A phenylalanine on a helix of YgiN, a quinol monooxygenase from Pseudomonas, is the most distinctive residue of this target site. It lies among nonpolar side chains, next to a strand rich in charged ones. All the structures and outcomes that follow reflect how a computational model sees the interface, and none comes from an experiment.

Target sequence: MFDQTVTQLALIRSRRGRSDELGAQLSTLLQPAHAAPGCLHCAVQRDAGDADLWLVHAVWSSRDALMSYLGSPQAQVFSVIIDNCSARELELRTLEGTFAAQEAAQRCAA

Starting minibinder, 78 residues: MELEIEARREGPDRLVIKFNFDKLEEPLSEEDRKALISLAHLAAKNDIHNIIDRVKRFFGDGVLIEVDKKGRVTIRIQ

Predicted complex (target, then binder):
Amino acid sequence: MFDQTVTQLALIRSRRGRSDELGAQLSTLLQPAHAAPGCLHCAVQRDAGDADLWLVHAVWSSRDALMSYLGSPQAQVFSVIIDNCSARELELRTLEGTFAAQEAAQRCAA
Amino acid sequence: MELEIEARREGPDRLVIKFNFDKLEEPLSEEDRKALISLAHLAAKNDIHNIIDRVKRFFGDGVLIEVDKKGRVTIRIQ
């Protein structure tokens, strides 16, 4: 019986002229996500060919870890998107599979 | 409130959910925000039937739901 990692991808499209602001706001999500139980990786990136499109991806050790995060107050992506009005679109995808991250996969911030 | 939500299957075990805030001109209430978060939960659980039921429960009769022949569900909250 295998525990598979789960990746949540968030694709966020900025409102006109708000891409840099959106990126700065999304970057505030990184430290809380890294601190969440079961988060193996989190990154915020902008599409190289579409300056209005941002991607936030987080890899979780299990589906249960992702589900616990989504139910917690630390699930800040909706607050960033909704409260600041910098984005016009949010798409969420959940991916499953084997994540081959070796010694560098676990970062424990104290 | 004008909010569009799309839920679609991408494979037998994956539900993609998309929120369009383009016409949203006011901040959401805390209750509405929690409702949207619960829809993200249901999408991560691949549970489209409960997404439809939850939207009707939270947002009432002002909800328009369309399902195309590919099973894509579009929800407009007015």

The binder's second strand and the loop after it pair with the backbone of target Arg88, Leu90 and Leu92. Its first helix lies across target Met67, Leu70 and that phenylalanine, Phe78. Each step makes replacements in the working design, the best binder so far, and is compared with it.

The first step is p.Leu36Phe, in the binder's first helix, where leucine only grazes target Phe78. The replacement is predicted to weaken binding and is dropped. The new ring rests against target Phe78 and Ile82, but the binder's second strand loses packing with target Leu92 and Leu95. Extra bulk here may disturb the fit elsewhere.

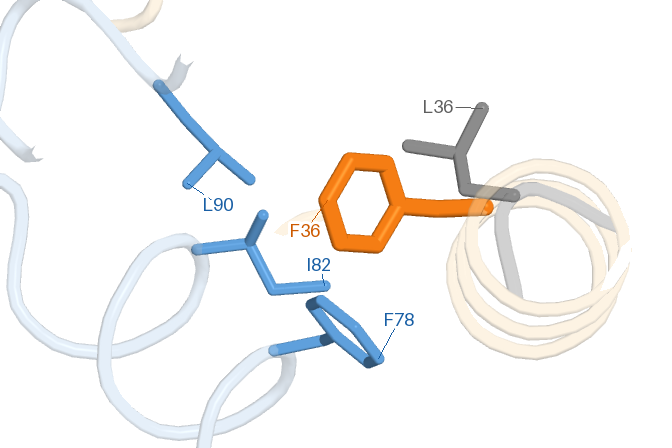
Binder p.Leu36Phe is shown with the old side chain in gray, the new one in orange, and target Phe78, Ile82 and Leu90 in blue. Here and below, any dashes link polar atoms that lie close in one sampled model; the discussion ignores those that don't recur across predictions.

Further along that helix, p.Ala44Val changes an alanine whose backbone hydrogen-bonds to target Arg63. Predicted binding is stronger, and Val44 enters the working design. Valine keeps the bond and adds packing against target Arg63, Leu66 and Met67, probably filling space that a methyl group leaves empty.

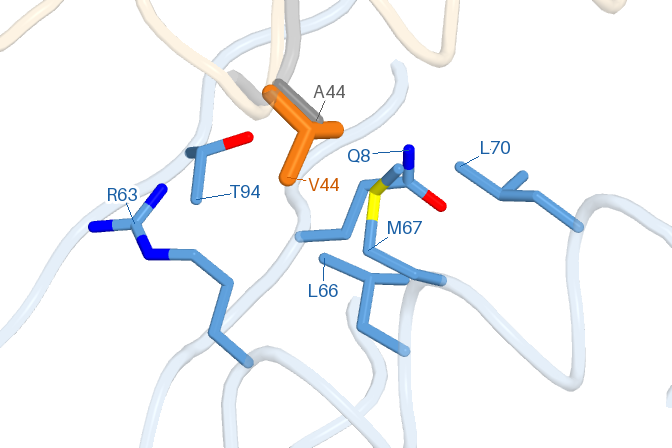
Binder p.Ala44Val appears among target Arg63, Leu66, Met67 and Leu70.

Next comes p.Leu15Glu/p.Ile17Leu/p.Phe21Ser. On the binder's second strand, Leu15 brushes target Leu92, while Ile17 pairs with it and packs against it. In the following loop, Phe21 contacts target Arg15, Ile82, Arg88 and Glu89. This variant is predicted to bind far more weakly and is discarded. It has no reliable modelled placement, so lost aromatic packing at position 21 is only one plausible cause.

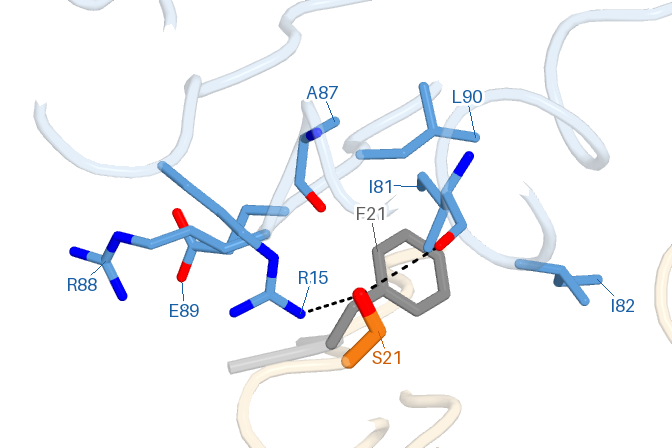
Binder p.Phe21Ser is drawn with target Arg15, Ile82, Arg88 and Glu89.

In p.Glu10Asn/p.Val16Glu/p.Leu36Val/p.Ala40Ser, both sheet and helix change. Binder Glu10 forms a salt bridge with target Arg93, Val16 lies against target Glu91 and Arg93, and Leu36 and Ala40 both touch target Phe78. The set is expected to reduce affinity sharply and is not kept. The new contacts are uncertain, though removing a salt bridge and putting an acid beside target Glu91 could both be costly.

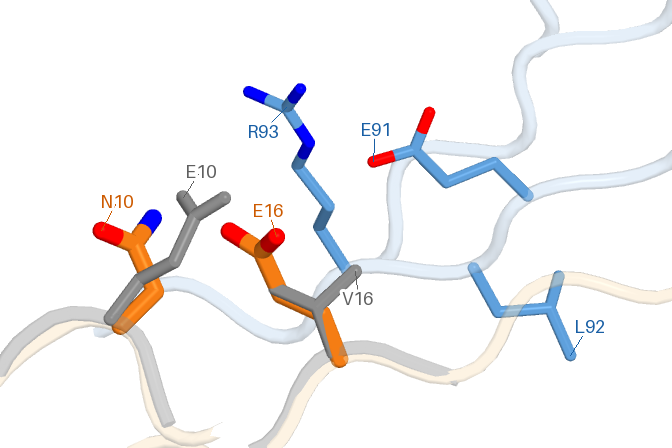
Binder p.Glu10Asn/p.Val16Glu is shown beside target Glu91, Leu92 and Arg93.

The step p.Ile17Leu/p.His41Phe/p.Val44Lys alters the strand partner of target Leu92 and two helix residues. Binder His41 touches target Met67 and Leu70 and hydrogen-bonds to the Gly71 backbone, while binder Val44 sits against target Arg63, Leu66 and Met67. Predicted binding is much weaker, so the working design stands. No dependable arrangement emerges, but lysine may be poorly suited to a largely nonpolar patch bordered by arginine.

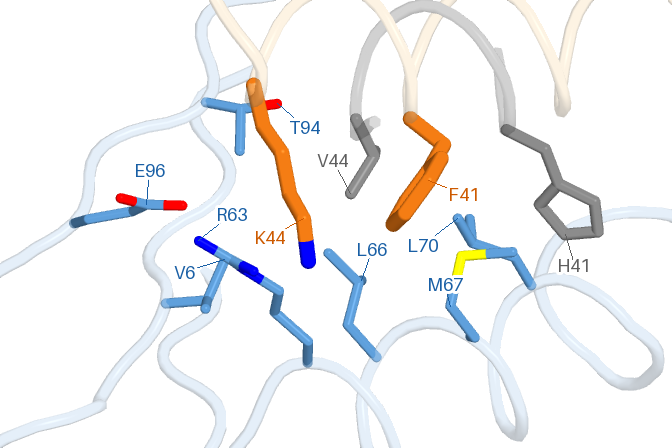
Binder p.His41Phe/p.Val44Lys appears with target Arg63, Leu66, Met67 and Leu70.

With p.Ile37Val, a binder helix residue resting on target Phe78 loses a methyl group. Predicted binding is about the same, and Ile37 stays. Valine still reaches the ring, which suggests that the extra methyl contributes little.

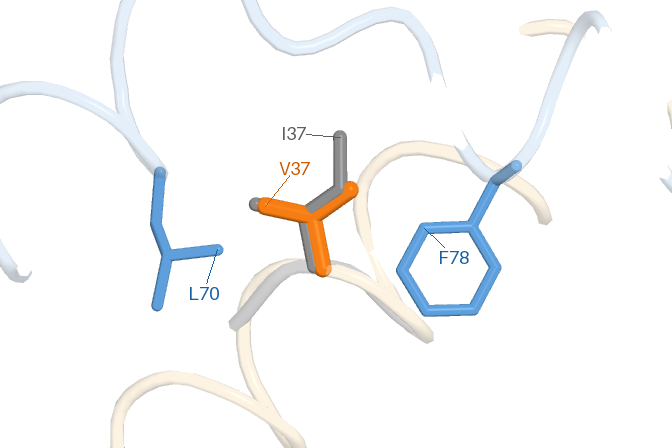
Binder p.Ile37Val is drawn near target Leu70 and Phe78.

The combination p.Val16Lys/p.Phe21Trp/p.Ile37Tyr enlarges three binder residues: the valine over target Glu91 and Arg93, the loop phenylalanine against target Ile82 and Arg88, and the isoleucine on target Phe78. It is predicted to weaken binding greatly and is set aside. The binder shifts, with Trp21 reaching target Cys85 and Tyr37 hydrogen-bonding to target Asp83, while the salt bridges from binder Arg8 and Glu10 to target Glu91 and Arg93 disappear. The larger rings may gain their contacts by displacing the sheet.

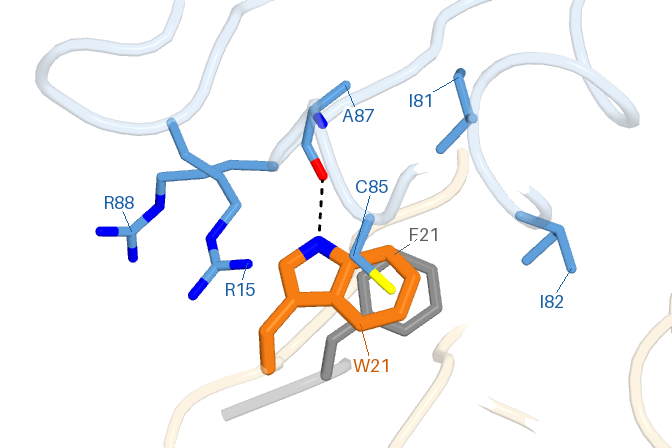
Binder p.Phe21Trp is shown near target Arg15, Ile82, Cys85 and Ala87, with the old binder laid onto the new pose.

In p.Asp13Asn/p.Asp22Glu/p.His41Ile, binder loop residue Asp13 has no lasting target contact, Asp22 bonds through its backbone to target Arg15 and Arg88, and His41 meets target Met67, Leu70 and Gly71. The set is expected to enhance affinity, and all three replacements carry forward. Asn13 remains free, Glu22 keeps the backbone bonds, and Ile41 retains the packing without the bond to target Gly71. Isoleucine may better suit its nonpolar neighbours, but its contribution is not isolated.

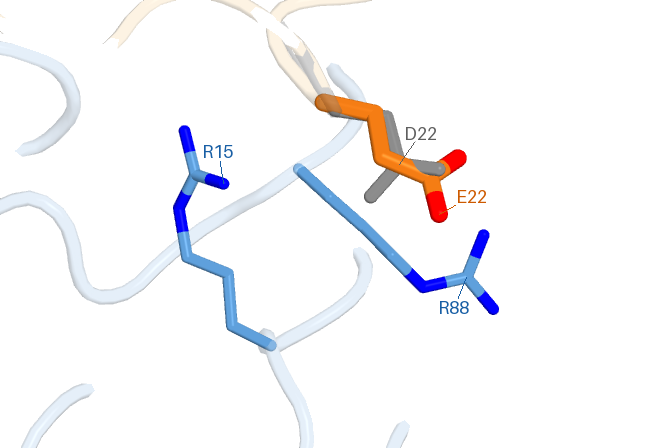
Binder p.Asp22Glu appears beside target Arg15 and Arg88.

On this background, p.Leu36Phe replaces a leucine that now sits against target Phe78. The variant is predicted to bind more weakly, so leucine remains. Phenylalanine again touches target Phe78 and Ile82, a reminder that an added contact need not mean a better fit.

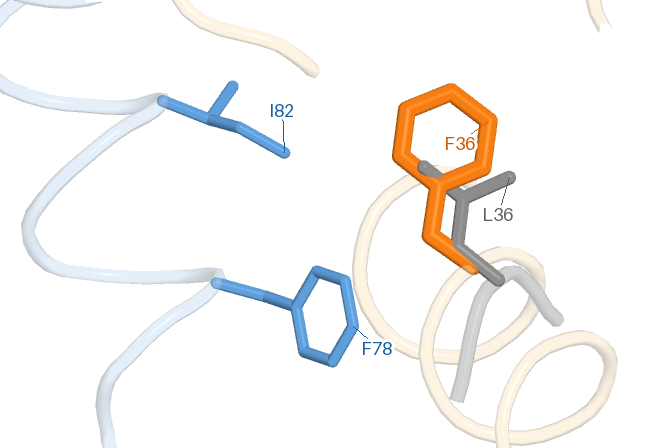
Binder p.Leu36Phe is drawn with target Phe78 and Ile82.

The replacement p.Ile37Val also returns, with the isoleucine still on target Phe78. Expected affinity is essentially unchanged, and the working design keeps Ile37. Valine preserves the contact, so either branched side chain seems sufficient.

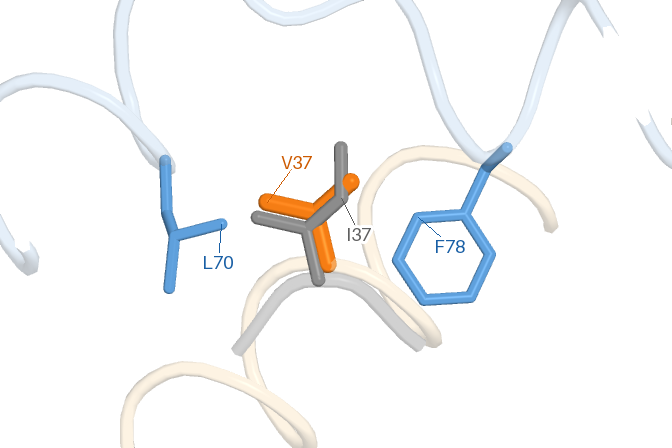
Target Leu70 and Phe78 are shown alongside binder p.Ile37Val.

The step p.Glu2Ser/p.Leu36Phe/p.Lys45Arg involves a binder loop glutamate with no regular target partner, the leucine on target Phe78, and a helix lysine lying on target Met67. Predicted binding is far weaker, and nothing is retained. Ser2 makes no steady contact, Phe36 adds target Ile82, and Arg45 stays on target Met67. Phe36 probably contributes, but the contacts do not explain the size of the loss.

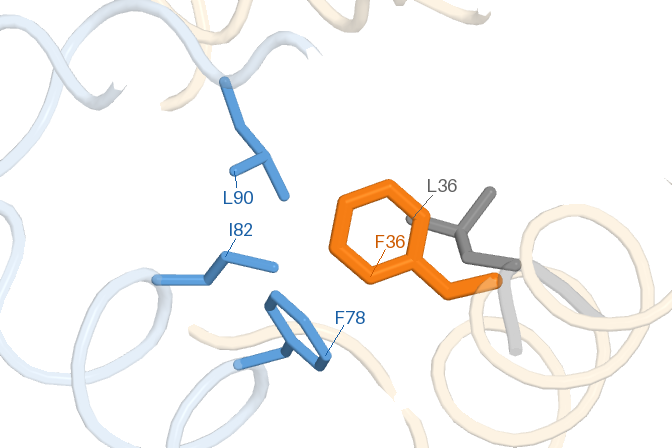
Binder p.Leu36Phe appears with target Phe78, Ile82 and Leu90.

Next is p.Arg14Thr/p.Leu36Phe/p.Asp61Gly. Binder Arg14, on the second strand, touches target Thr94 and Leu95 close to the like-charged Arg93. Binder Leu36 meets target Phe78, and loop residue Asp61 has no stable target contact. Together the replacements are expected to reduce affinity and are dropped. Thr14 only skims target Arg93 and Thr94, and Phe36 stays on target Phe78. Any relief of charge repulsion may be outweighed by the bulk at position 36.

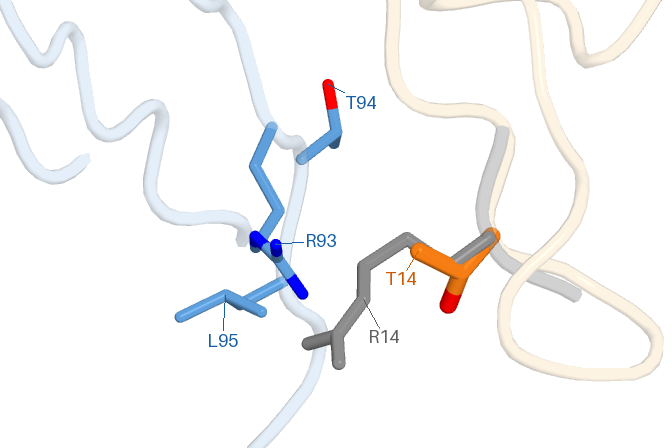
Binder p.Arg14Thr is shown beside target Arg93, Thr94 and Leu95.

In p.Arg14Thr/p.Glu25Lys/p.Ile37Val/p.Lys45Arg, the binder arginine near target Arg93 changes along with a loop glutamate lacking steady contacts, the isoleucine on target Phe78 and the lysine on target Met67. This variant is predicted to bind more tightly and becomes the working design. Thr14 now packs against target Arg93, Val37 and Arg45 keep their predecessors' partners, and Lys25 stays free. Less repulsion at position 14 is a reasonable inference, although no single replacement can take the credit.

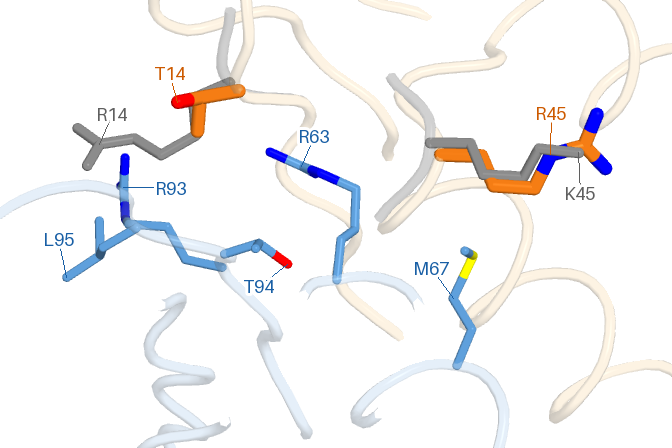
Binder p.Arg14Thr/p.Lys45Arg is drawn with target Arg63, Met67, Arg93 and Thr94.

Then comes p.Glu22Asp/p.Ile41Asn/p.Val44Ala/p.Asp61Lys. Binder Glu22 now forms a salt bridge with target Arg88, Ile41 and Val44 together cover target Arg63, Leu66, Met67 and Leu70, and binder Asp61 has no steady partner. The set is predicted to weaken binding markedly and is rejected. The backbone bonds survive, but Asp22 loses the salt bridge, Asn41 loses target Met67, and Ala44 loses its packing. Backbone bonding alone seems unable to make up for these side chains.

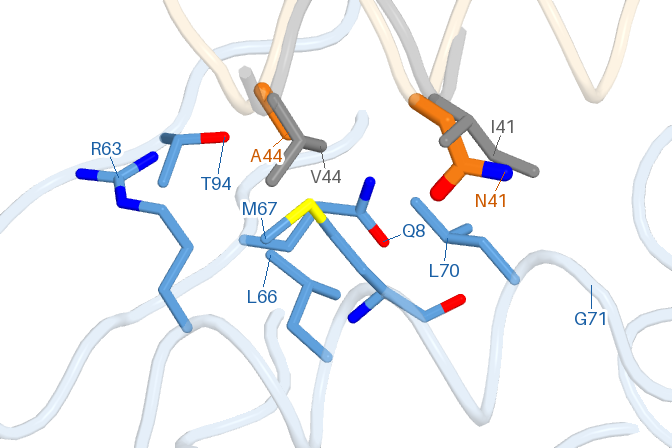
Binder p.Ile41Asn/p.Val44Ala appears among target Arg63, Leu66, Met67 and Leu70.

With p.Glu2Ser/p.Leu36Phe/p.Asp61Gly, two binder loop acids without lasting target contacts change alongside the leucine on target Phe78. Predicted binding is much weaker, leaving the working design as it is. Phe36 now touches target Ile82 instead of Phe78, and binder Asn13 gains a hydrogen bond to target Glu96. The ring again seems a poor fit, though the loop replacements may matter indirectly.

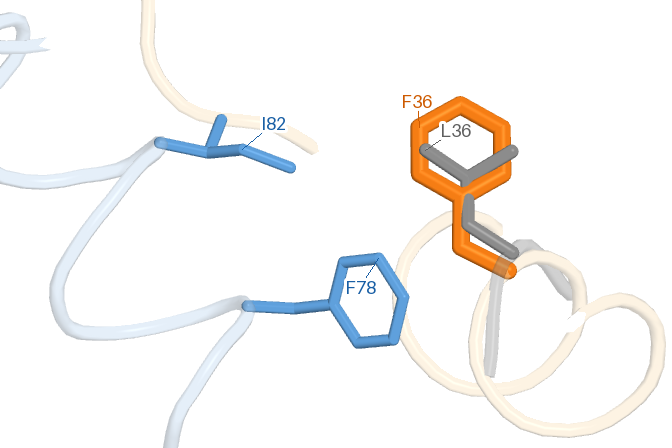
Target Phe78 and Ile82 are drawn beside binder p.Leu36Phe.

In p.Asn13Tyr/p.Asn20Ser/p.Pro27Met/p.Val37Ile, binder Asn13 lightly touches target Arg63 and Glu96, and Asn20 grazes target Arg88 and Glu89. The binder's loop residue Pro27 rests on target Asp83 and Cys85, and its Val37 on target Phe78. The combination is expected to reduce affinity greatly and is not adopted. The binder cannot be placed with confidence. Since isoleucine and valine behave alike at position 37 in earlier steps, the other replacements are likelier causes.

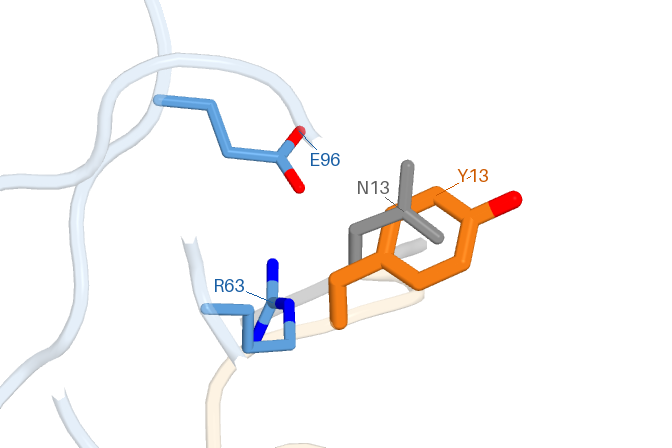
Binder p.Asn13Tyr is shown near target Arg63 and Glu96, with the variant laid onto the earlier design's pose.

The step p.Asn13Glu/p.Phe21Trp/p.Leu36Val/p.Ile41Met changes the same loop asparagine, the phenylalanine against target Ile81, Ile82, Arg88 and Glu89, and helix residues covering target Phe78, Met67 and Leu70. The variant is predicted to bind far more weakly and is discarded. Binder Glu13 forms a salt bridge with target Arg63 but approaches the like-charged Glu96. Trp21 reaches target Ala87 and Leu90, Val36 trades target Phe78 for Ile82, and Met41 keeps its partners, while binder Val44 loses its packing on target Arg63. Several small misfits may add up.

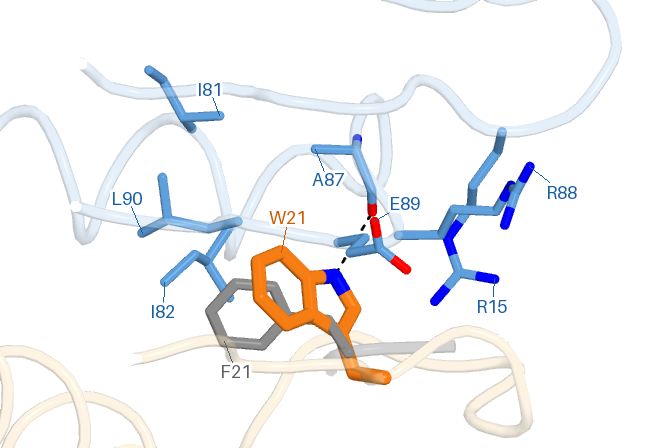
Binder p.Phe21Trp appears with target Ile82, Ala87, Arg88 and Leu90.

Under p.Asn13His/p.Phe19Asp/p.Phe21Tyr/p.Arg45His, binder positions 13 and 21 change again, along with the arginine on target Met67 and Phe19, a strand residue that pairs with target Leu90 and packs against it and Phe78. Predicted binding is drastically weaker, and the set is dropped. There is no trustworthy pose to inspect, but a charge in place of a ring between nonpolar residues is a likely penalty.

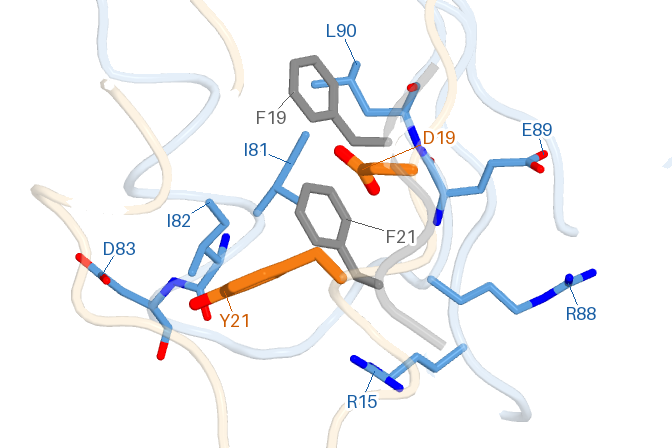
Binder p.Phe19Asp/p.Phe21Tyr is drawn near target Ile82, Arg88 and Leu90, with the variant laid onto the earlier design's pose.

In p.Arg8Glu/p.Ile17Val/p.Glu22Arg/p.Pro27Ala, the binder's salt-bridge partners for target Glu91 and Arg88 reverse charge, while its residues on target Leu92, Asp83 and Cys85 shrink. These replacements are predicted to weaken binding substantially and are not kept. Glu8 has no steady partner, Arg22 sits near the like-charged target Arg88, Val17 keeps only its backbone bond, and Ala27 scarcely reaches target Asp83. Lost charge pairing and thinner packing probably both contribute.

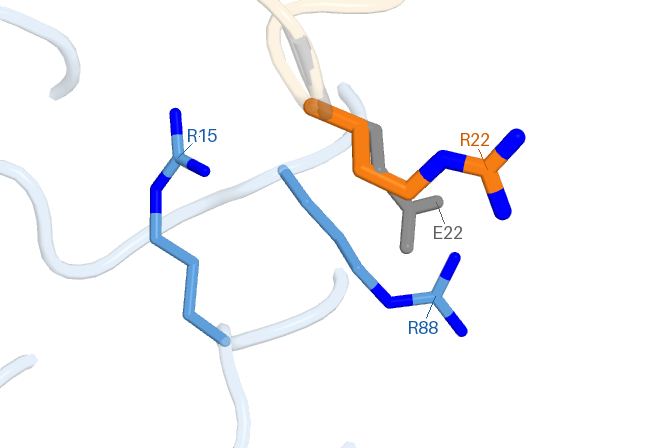
Binder p.Glu22Arg is shown with target Arg15 and Arg88.

The best design overall carries p.Asp13Asn/p.Arg14Thr/p.Asp22Glu/p.Glu25Lys/p.Ile37Val/p.His41Ile/p.Ala44Val/p.Lys45Arg. It is predicted to bind far more tightly than the starting binder, and its interface is modelled with confidence.

Final sequence: MELEIEARREGPNTLVIKFNFEKLKEPLSEEDRKALVSLAILAVRNDIHNIIDRVKRFFGDGVLIEVDKKGRVTIRIQ

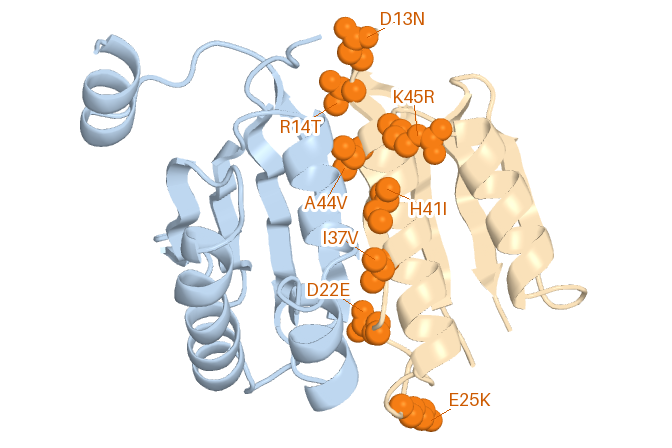
The whole final complex shows the target in pale blue and the binder in pale orange, with side chains that differ from the start as orange spheres.

For this target, the predictions favor a binder whose Ile17, Phe19, Phe21 and Glu22 pair with the backbone of target Leu92, Leu90 and Arg88, with the two phenylalanines covering target Phe78, Ile81, Ile82 and Leu90. Complementary charges line this pairing: binder Arg8, Glu10, Lys18 and Glu22 meet target Glu91, Arg93, Glu89 and Arg88, respectively, and a neutral threonine occupies binder position 14. These preferences rest on modelled contacts and combined replacements, so they remain tentative individually.

On the binder helix, the predictions favor moderately sized aliphatic side chains: leucine at 36 and valine or isoleucine at 37 against target Phe78, isoleucine at 41 over target Met67 and Leu70, and valine at 44 against target Arg63, Leu66 and Met67. Valine at 44 is the one gain shown in isolation, and phenylalanine at 36 is the clearest thing to avoid. The combined steps also argue against reversing the paired charges, placing charges at binder positions 19 or 44, and making the side chain at 21 either larger or much smaller.